# Mutating a nanobody against the copper chaperone PCu(A)C

The target is the copper chaperone PCu(A)C from Idiomarina.

Target sequence: MRTLLAGIFTLLMTSTVYADVVTFSEGWARESIPGAENGAAYGKLANPSQEVLIIKGVSGSVADKVEVHTHVMTDGMMSMQQVKALELPPNEQITFEPGSYHFMLFGLLSPLKSGQSFDLQLHFTNGETQPVTIRVK

Starting binder, a nanobody numbered sequentially along its chain: QLQLVESGGGLVQAGGSLRLSCTASGSVDVMGWFRQGPGKEREFVAYIIVGRGTTYYADSVKGRFTISRDNAKNTLYLQMNSLKSEDTAVYYCAAGRDGLGPPAVWGKGTRVTVSS

All structures and binding outcomes here are computed predictions about the interface, not measurements.

## Step 1: G32K

Q: Up, down, or flat: how does the binder mutation G32K affect binding?

A: Predicted binding goes sharply down, so the starting design remains the reference for comparison. Binder G32 only grazes target M78, and with lysine there is no reliable bound structure. A long, charged side chain may fit poorly beside that methionine.

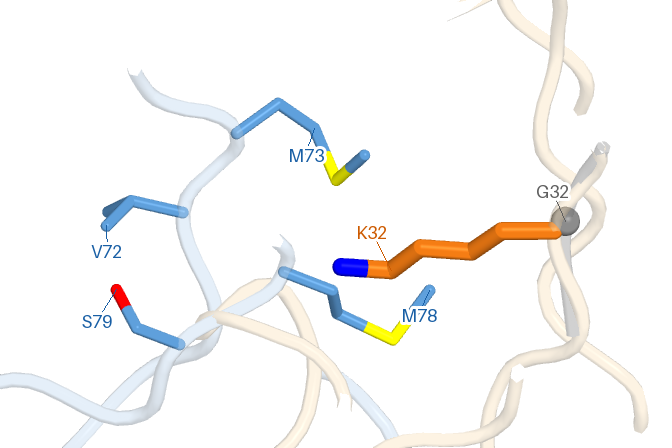
G32K overlaid on the reference pose near target M73 and M78, with the old residue gray, the new one orange and target residues blue. These views use one predicted model apiece and draw its polar contacts as dashes; the description keeps to bonds found in a majority of the models.

## Step 2: G99M

Q: If you try G99M in the binder, what outcome do you anticipate?

A: A large predicted decline. Binder G99 lightly touches target N38, G39, A40 and M104, while the variant cannot be placed with confidence. The backbone may lie too close to this surface to leave room for methionine.

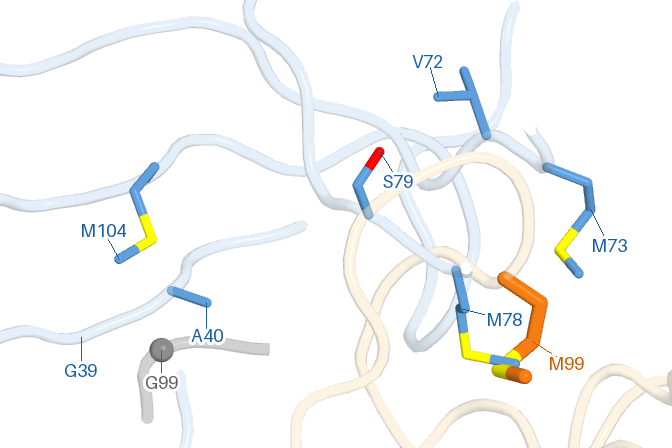
G99M overlaid on the reference pose near target G39, A40 and M104.

## Step 3: D98R

Q: In which direction does D98R shift affinity for the target?

A: Downward; predicted affinity drops steeply. Binder D98 hydrogen-bonds to target Y42, H71 and the backbone of target G99, makes a backbone hydrogen bond with target R30, and rests against target Y42 and H102. Arginine yields no dependable complex, plausibly because this polar network suits a short hydrogen-bond acceptor.

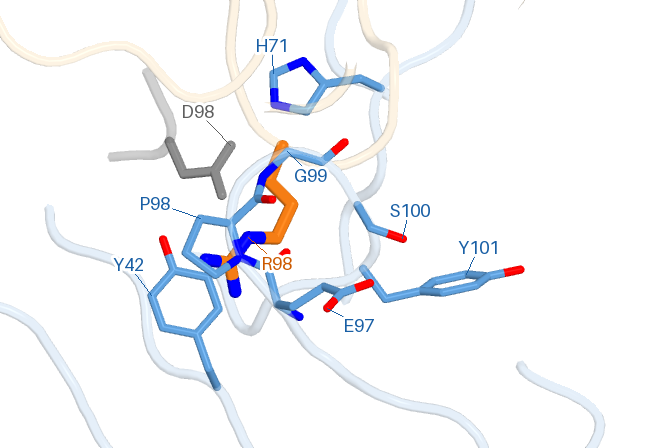
D98R overlaid on the reference pose near target Y42, H71 and G99.

## Step 4: D29S

Q: Would D29S hurt the binder's grip on the target?

A: Yes, it is predicted to weaken binding greatly. Binder D29 forms a salt bridge with target R30 and lies against target P98. The serine variant has no convincing binding mode, which suggests that the charge pair helps position the nanobody.

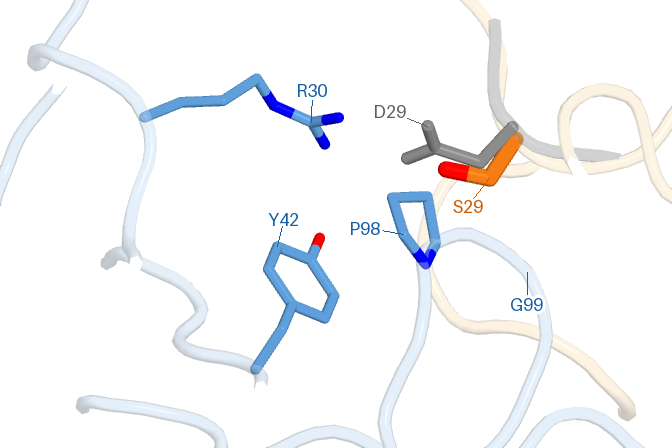
D29S overlaid on the reference pose near target R30 and P98.

## Step 5: D29T and I49T

Q: Do D29T and I49T together send binding up, send it down, or leave it flat?

A: Far down, in the prediction, with no trustworthy placement. Threonine removes the charge that binder D29 offers target R30, and is smaller and more polar than binder I49, which sits against target G99. Step 4 suggests that losing D29 could suffice, so the cost of I49T is unknown.

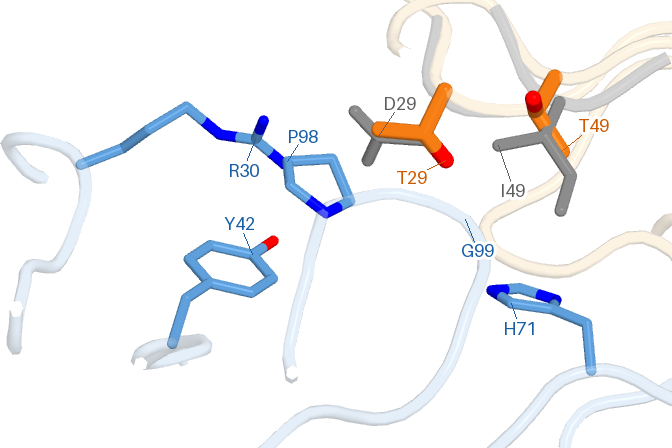
D29T and I49T overlaid on the reference pose near target R30, P98 and G99.

## Step 6: G51V

Q: What would you expect for binding from G51V?

A: A predicted improvement, and this variant becomes the reference. Binder G51 has no consistent target contact, whereas valine settles against target loop residues E97 and P98. Its branched side chain probably buries more surface and may also restrain the binder's backbone.

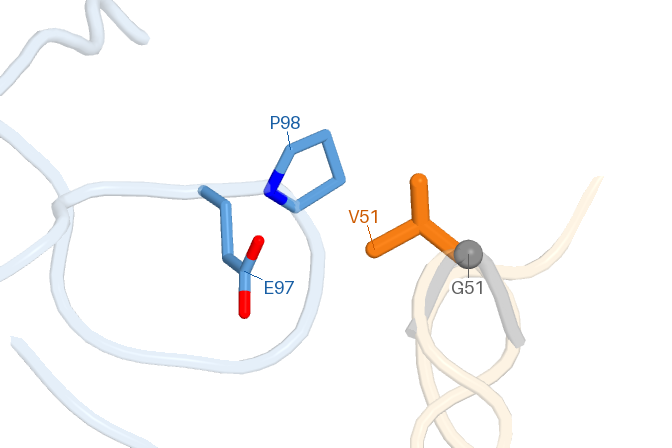
G51V with target E97 and P98.

## Step 7: D98F

Q: Which way does D98F move affinity?

A: Downward; computed affinity falls far below the new reference. Phenylalanine's ring cannot reproduce the hydrogen bonds from binder D98 to target Y42, H71 and the G99 backbone, and no reliable complex emerges. Although the neighbors include aromatic rings, the site appears to need a polar partner.

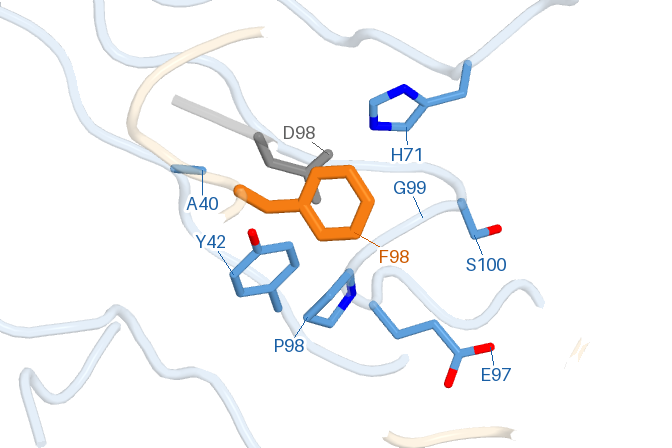
D98F with target Y42, H71 and G99.

## Step 8: D29Q

Q: Would D29Q loosen the binder's hold?

A: Yes, modelled binding is much weaker, and the bound arrangement becomes uncertain. Glutamine can form hydrogen bonds, but lacks the charge that pairs binder D29 with target R30. As with serine, polarity alone seems insufficient.

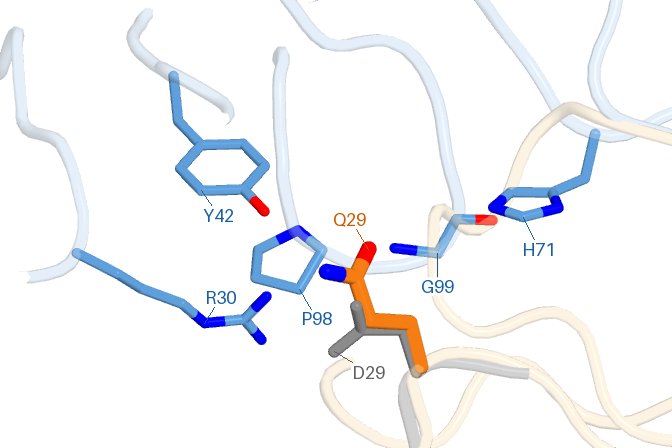
D29Q overlaid on the reference pose near target R30 and P98.

## Step 9: V30I

Q: Up, down, or flat: what does V30I do to binding?

A: Roughly flat, as predicted, so the reference keeps V30. Both side chains nestle against target H71, M73 and M78, though in the variant binder V51 loses contact with target P98. The extra carbon seems tolerated but reaches no new partner.

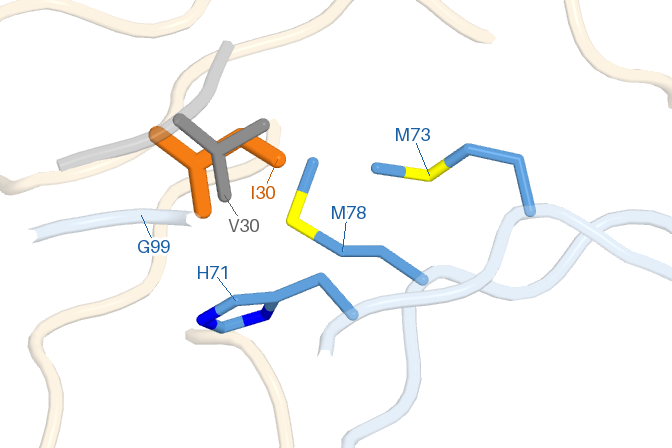
V30I with target H71, M73 and M78.

## Step 10: G96L and P102Y

Q: If you combine G96L and P102Y, what outcome do you anticipate?

A: An improvement in predicted binding, and both mutations join G51V in the reference. Binder G96 only brushes target M78, while leucine lies against target H71, M78 and S79. Neither proline nor tyrosine at binder position 102 makes a lasting contact, and binder V51 slips off target P98. Leucine filling space beside the methionine is a plausible explanation, but neither mutation is tested alone.

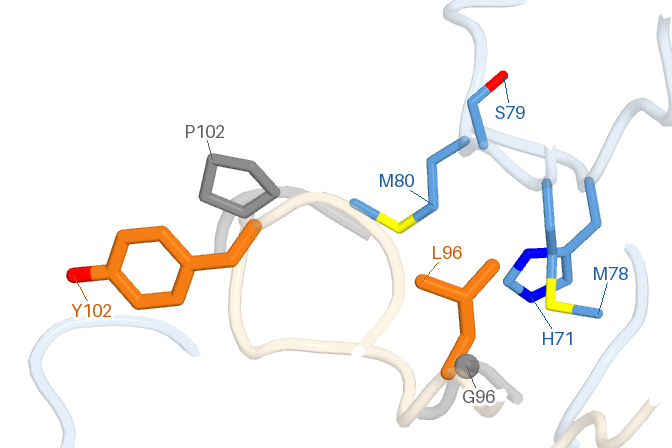
G96L and P102Y with target H71, M78, S79 and M80.

## Step 11: P103N

Q: In which direction does P103N shift affinity?

A: Upward; predicted affinity rises, and P103N is carried forward. Neither residue contacts the target steadily, but the interface changes elsewhere. Binder Y102 now hydrogen-bonds to target E67 and leans on target H69, and binder F44 gains a backbone-to-backbone hydrogen bond with target D75. A close approach between the positive charges of binder R97 and target R30 also eases. Removing proline may free the loop to bring the neighboring tyrosine into place.

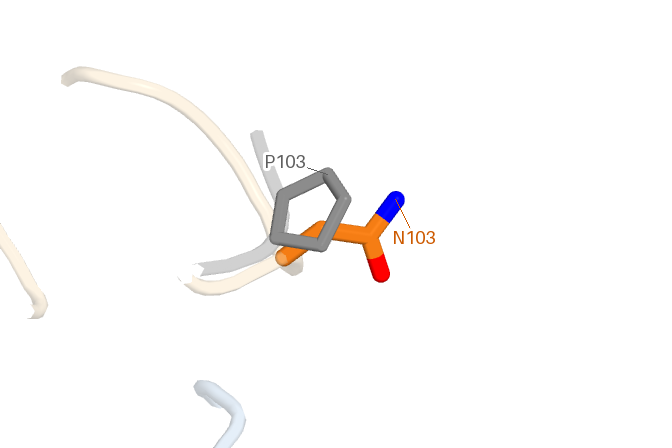
P103N, with no target residue near enough to be drawn.

## Step 12: L100N

Q: Would L100N hurt the binder's grip?

A: No, binding is expected to hold about steady, and the reference keeps L100. Leucine and asparagine both merely skim target M104, so the switch from nonpolar to polar probably has little to disturb.

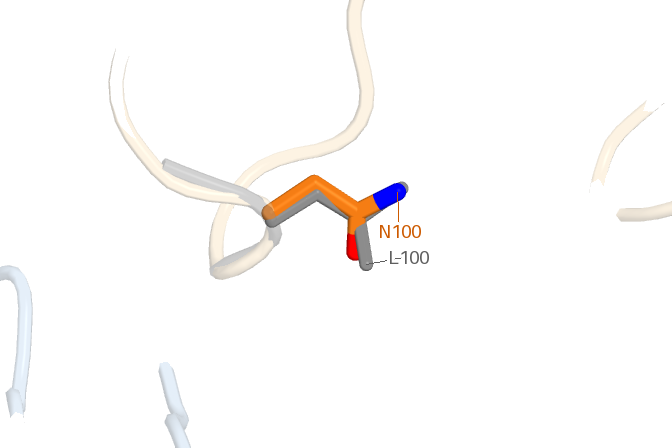
L100N, with no target residue near enough to be drawn.

## Step 13: R97I

Q: Is binding up, down, or flat with R97I?

A: Essentially flat in the prediction, so R97 stays. Binder R97 has only glancing contact with target R30, I33 and M80, and isoleucine just grazes target M80. With the like charges already eased apart in step 11, there may be little repulsion left to remove.

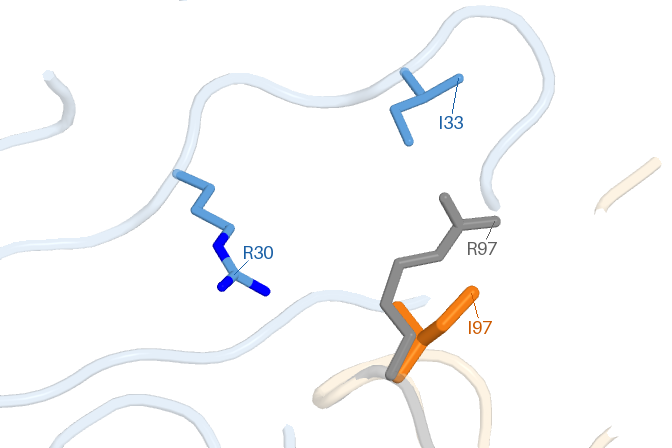
R97I with target R30 and I33.

## Step 14: A95M and A104M

Q: What would you anticipate from A95M together with A104M?

A: A large decline in computed binding. Binder position 95 loses its light touch on target M78, while binder position 104 stays against it. Elsewhere, binder F34 and R42 lose their contacts with target G76, and binder F44 loses its backbone hydrogen bond with target D75. New packing, of binder F44 on target M73 and G76 and binder Y47 on target M78, does not compensate. The added bulk may shift how this target loop sits, though neither mutation can be singled out.

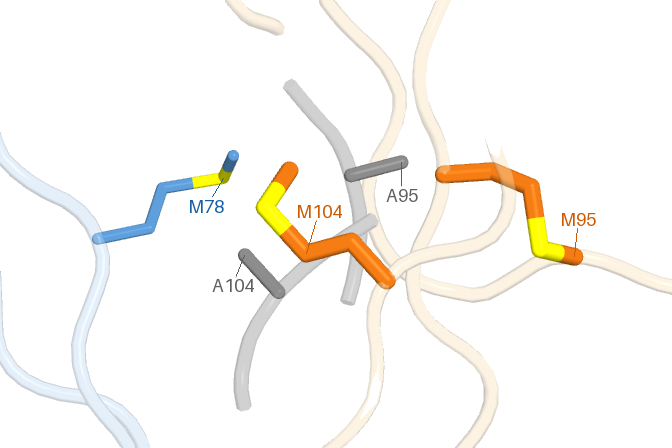
A95M and A104M with target M78.

## Step 15: D29E and D98T

Q: Which way do D29E and D98T together move affinity?

A: Downward; predicted affinity drops greatly. Binder E29 still touches target P98 but loses the salt bridge to target R30, despite keeping the charge. Binder T98 rests against target A40 and H102 without aspartate's hydrogen bonds to target Y42 and G99. Binder I49 also leaves target H71, and binder Y102 loses its bond to target E67, although binder A104 gains a backbone hydrogen bond with target M78. Geometry may matter at both mutated sites, but their effects cannot be separated.

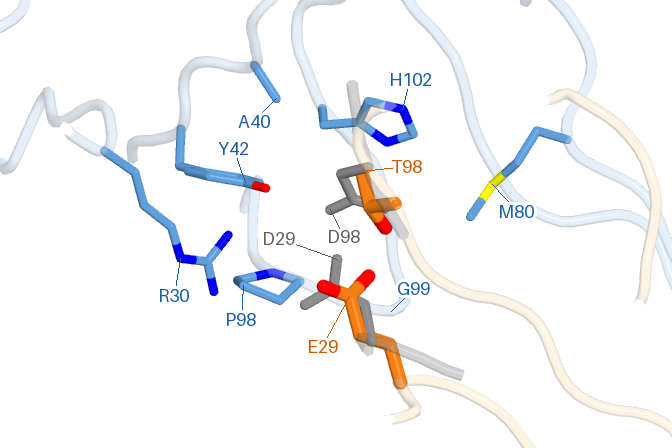
D29E and D98T with target R30, A40, Y42, P98 and H102.

## Step 16: D98K

Q: Would D98K weaken the binder's hold?

A: Yes, predicted binding is far weaker, with no credible bound structure. Lysine's ammonium group cannot accept hydrogen bonds as binder D98 can from target Y42 and the G99 backbone. As with arginine, both length and charge seem mismatched to the site.

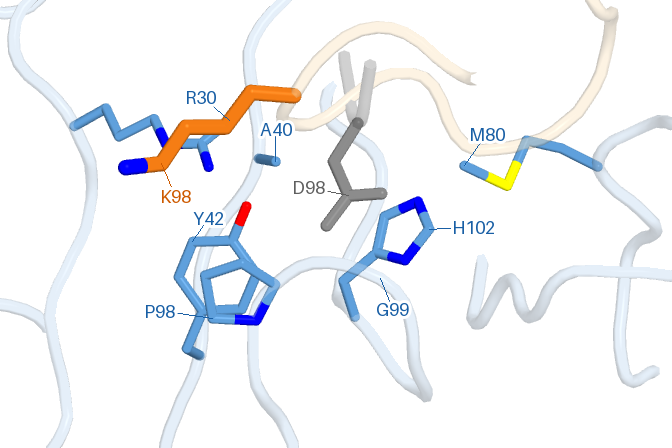
D98K overlaid on the reference pose near target R30, Y42, G99 and H102.

## Step 17: D98E and Y102G

Q: Up, down, or flat: how do D98E and Y102G together affect binding?

A: Predicted binding goes down, and the reference stands. Binder E98 keeps the hydrogen bonds to target Y42 and G99, adding a bond to target H71 and a backbone bond with target R30. Glycine at binder position 102 only brushes target S79 and M80, giving up tyrosine's hydrogen bond to target E67, its packing against target H69 and F106, and its backbone pairing with target M80.

Binder V51 regains target P98, but binder F44 loses its bond with target D75, and binder R97 again nears the like charge of target R30. Losing tyrosine is a plausible cause of the decline, though a cost from D98E cannot be excluded.

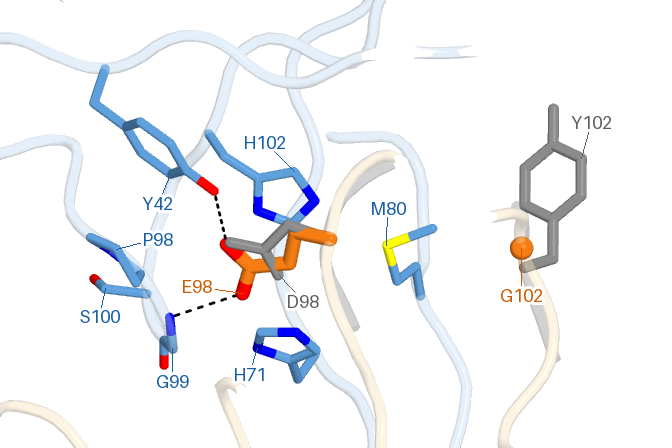
D98E and Y102G with target Y42, H71, M80 and G99.

## The best design and what the target asks of a binder

The best design carries G51V, G96L, P102Y and P103N. It is predicted to bind far better than the start, with a confidently modelled interface.

Final sequence: QLQLVESGGGLVQAGGSLRLSCTASGSVDVMGWFRQGPGKEREFVAYIIVVRGTTYYADSVKGRFTISRDNAKNTLYLQMNSLKSEDTAVYYCAALRDGLGYNAVWGKGTRVTVSS

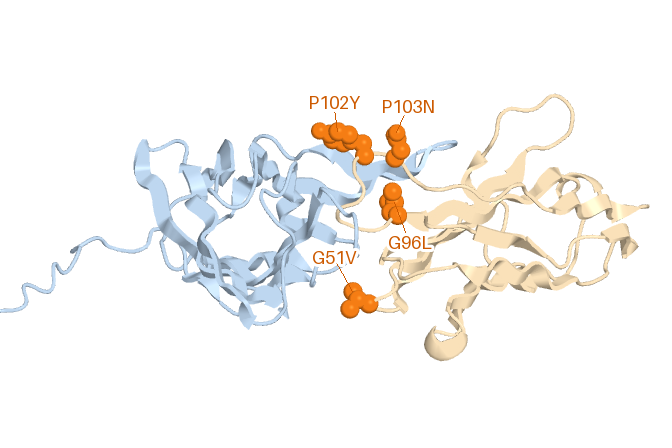
The whole final complex, with the target pale blue, the binder pale orange and the side chains that differ from the start as orange spheres.

The predictions favor aspartate at binder positions 29 and 98. D29 pairs with target R30, while D98 hydrogen-bonds to target Y42 and the backbone of target G99. Every replacement tried fares worse, although glutamate and threonine appear only alongside other mutations.

They also favor nonpolar and aromatic side chains over target H71, M73 and M78, supplied by binder V30, F34, Y47, I49 and L96. Binder V51 adds packing against target E97, which forms a salt bridge with binder R52, and binder R42 and F44 hold the backbone of the target's D75–G76 loop. Tyrosine at binder position 102 engages target E67, H69, M80 and F106 in the design where asparagine replaces the adjacent proline.

The predictions argue against neutral or positive replacements for the aspartates, lysine at binder G32, methionine at binder G99, and enlarging binder A95 and A104 together to methionine. V30I, R97I and L100N make little difference to expected binding.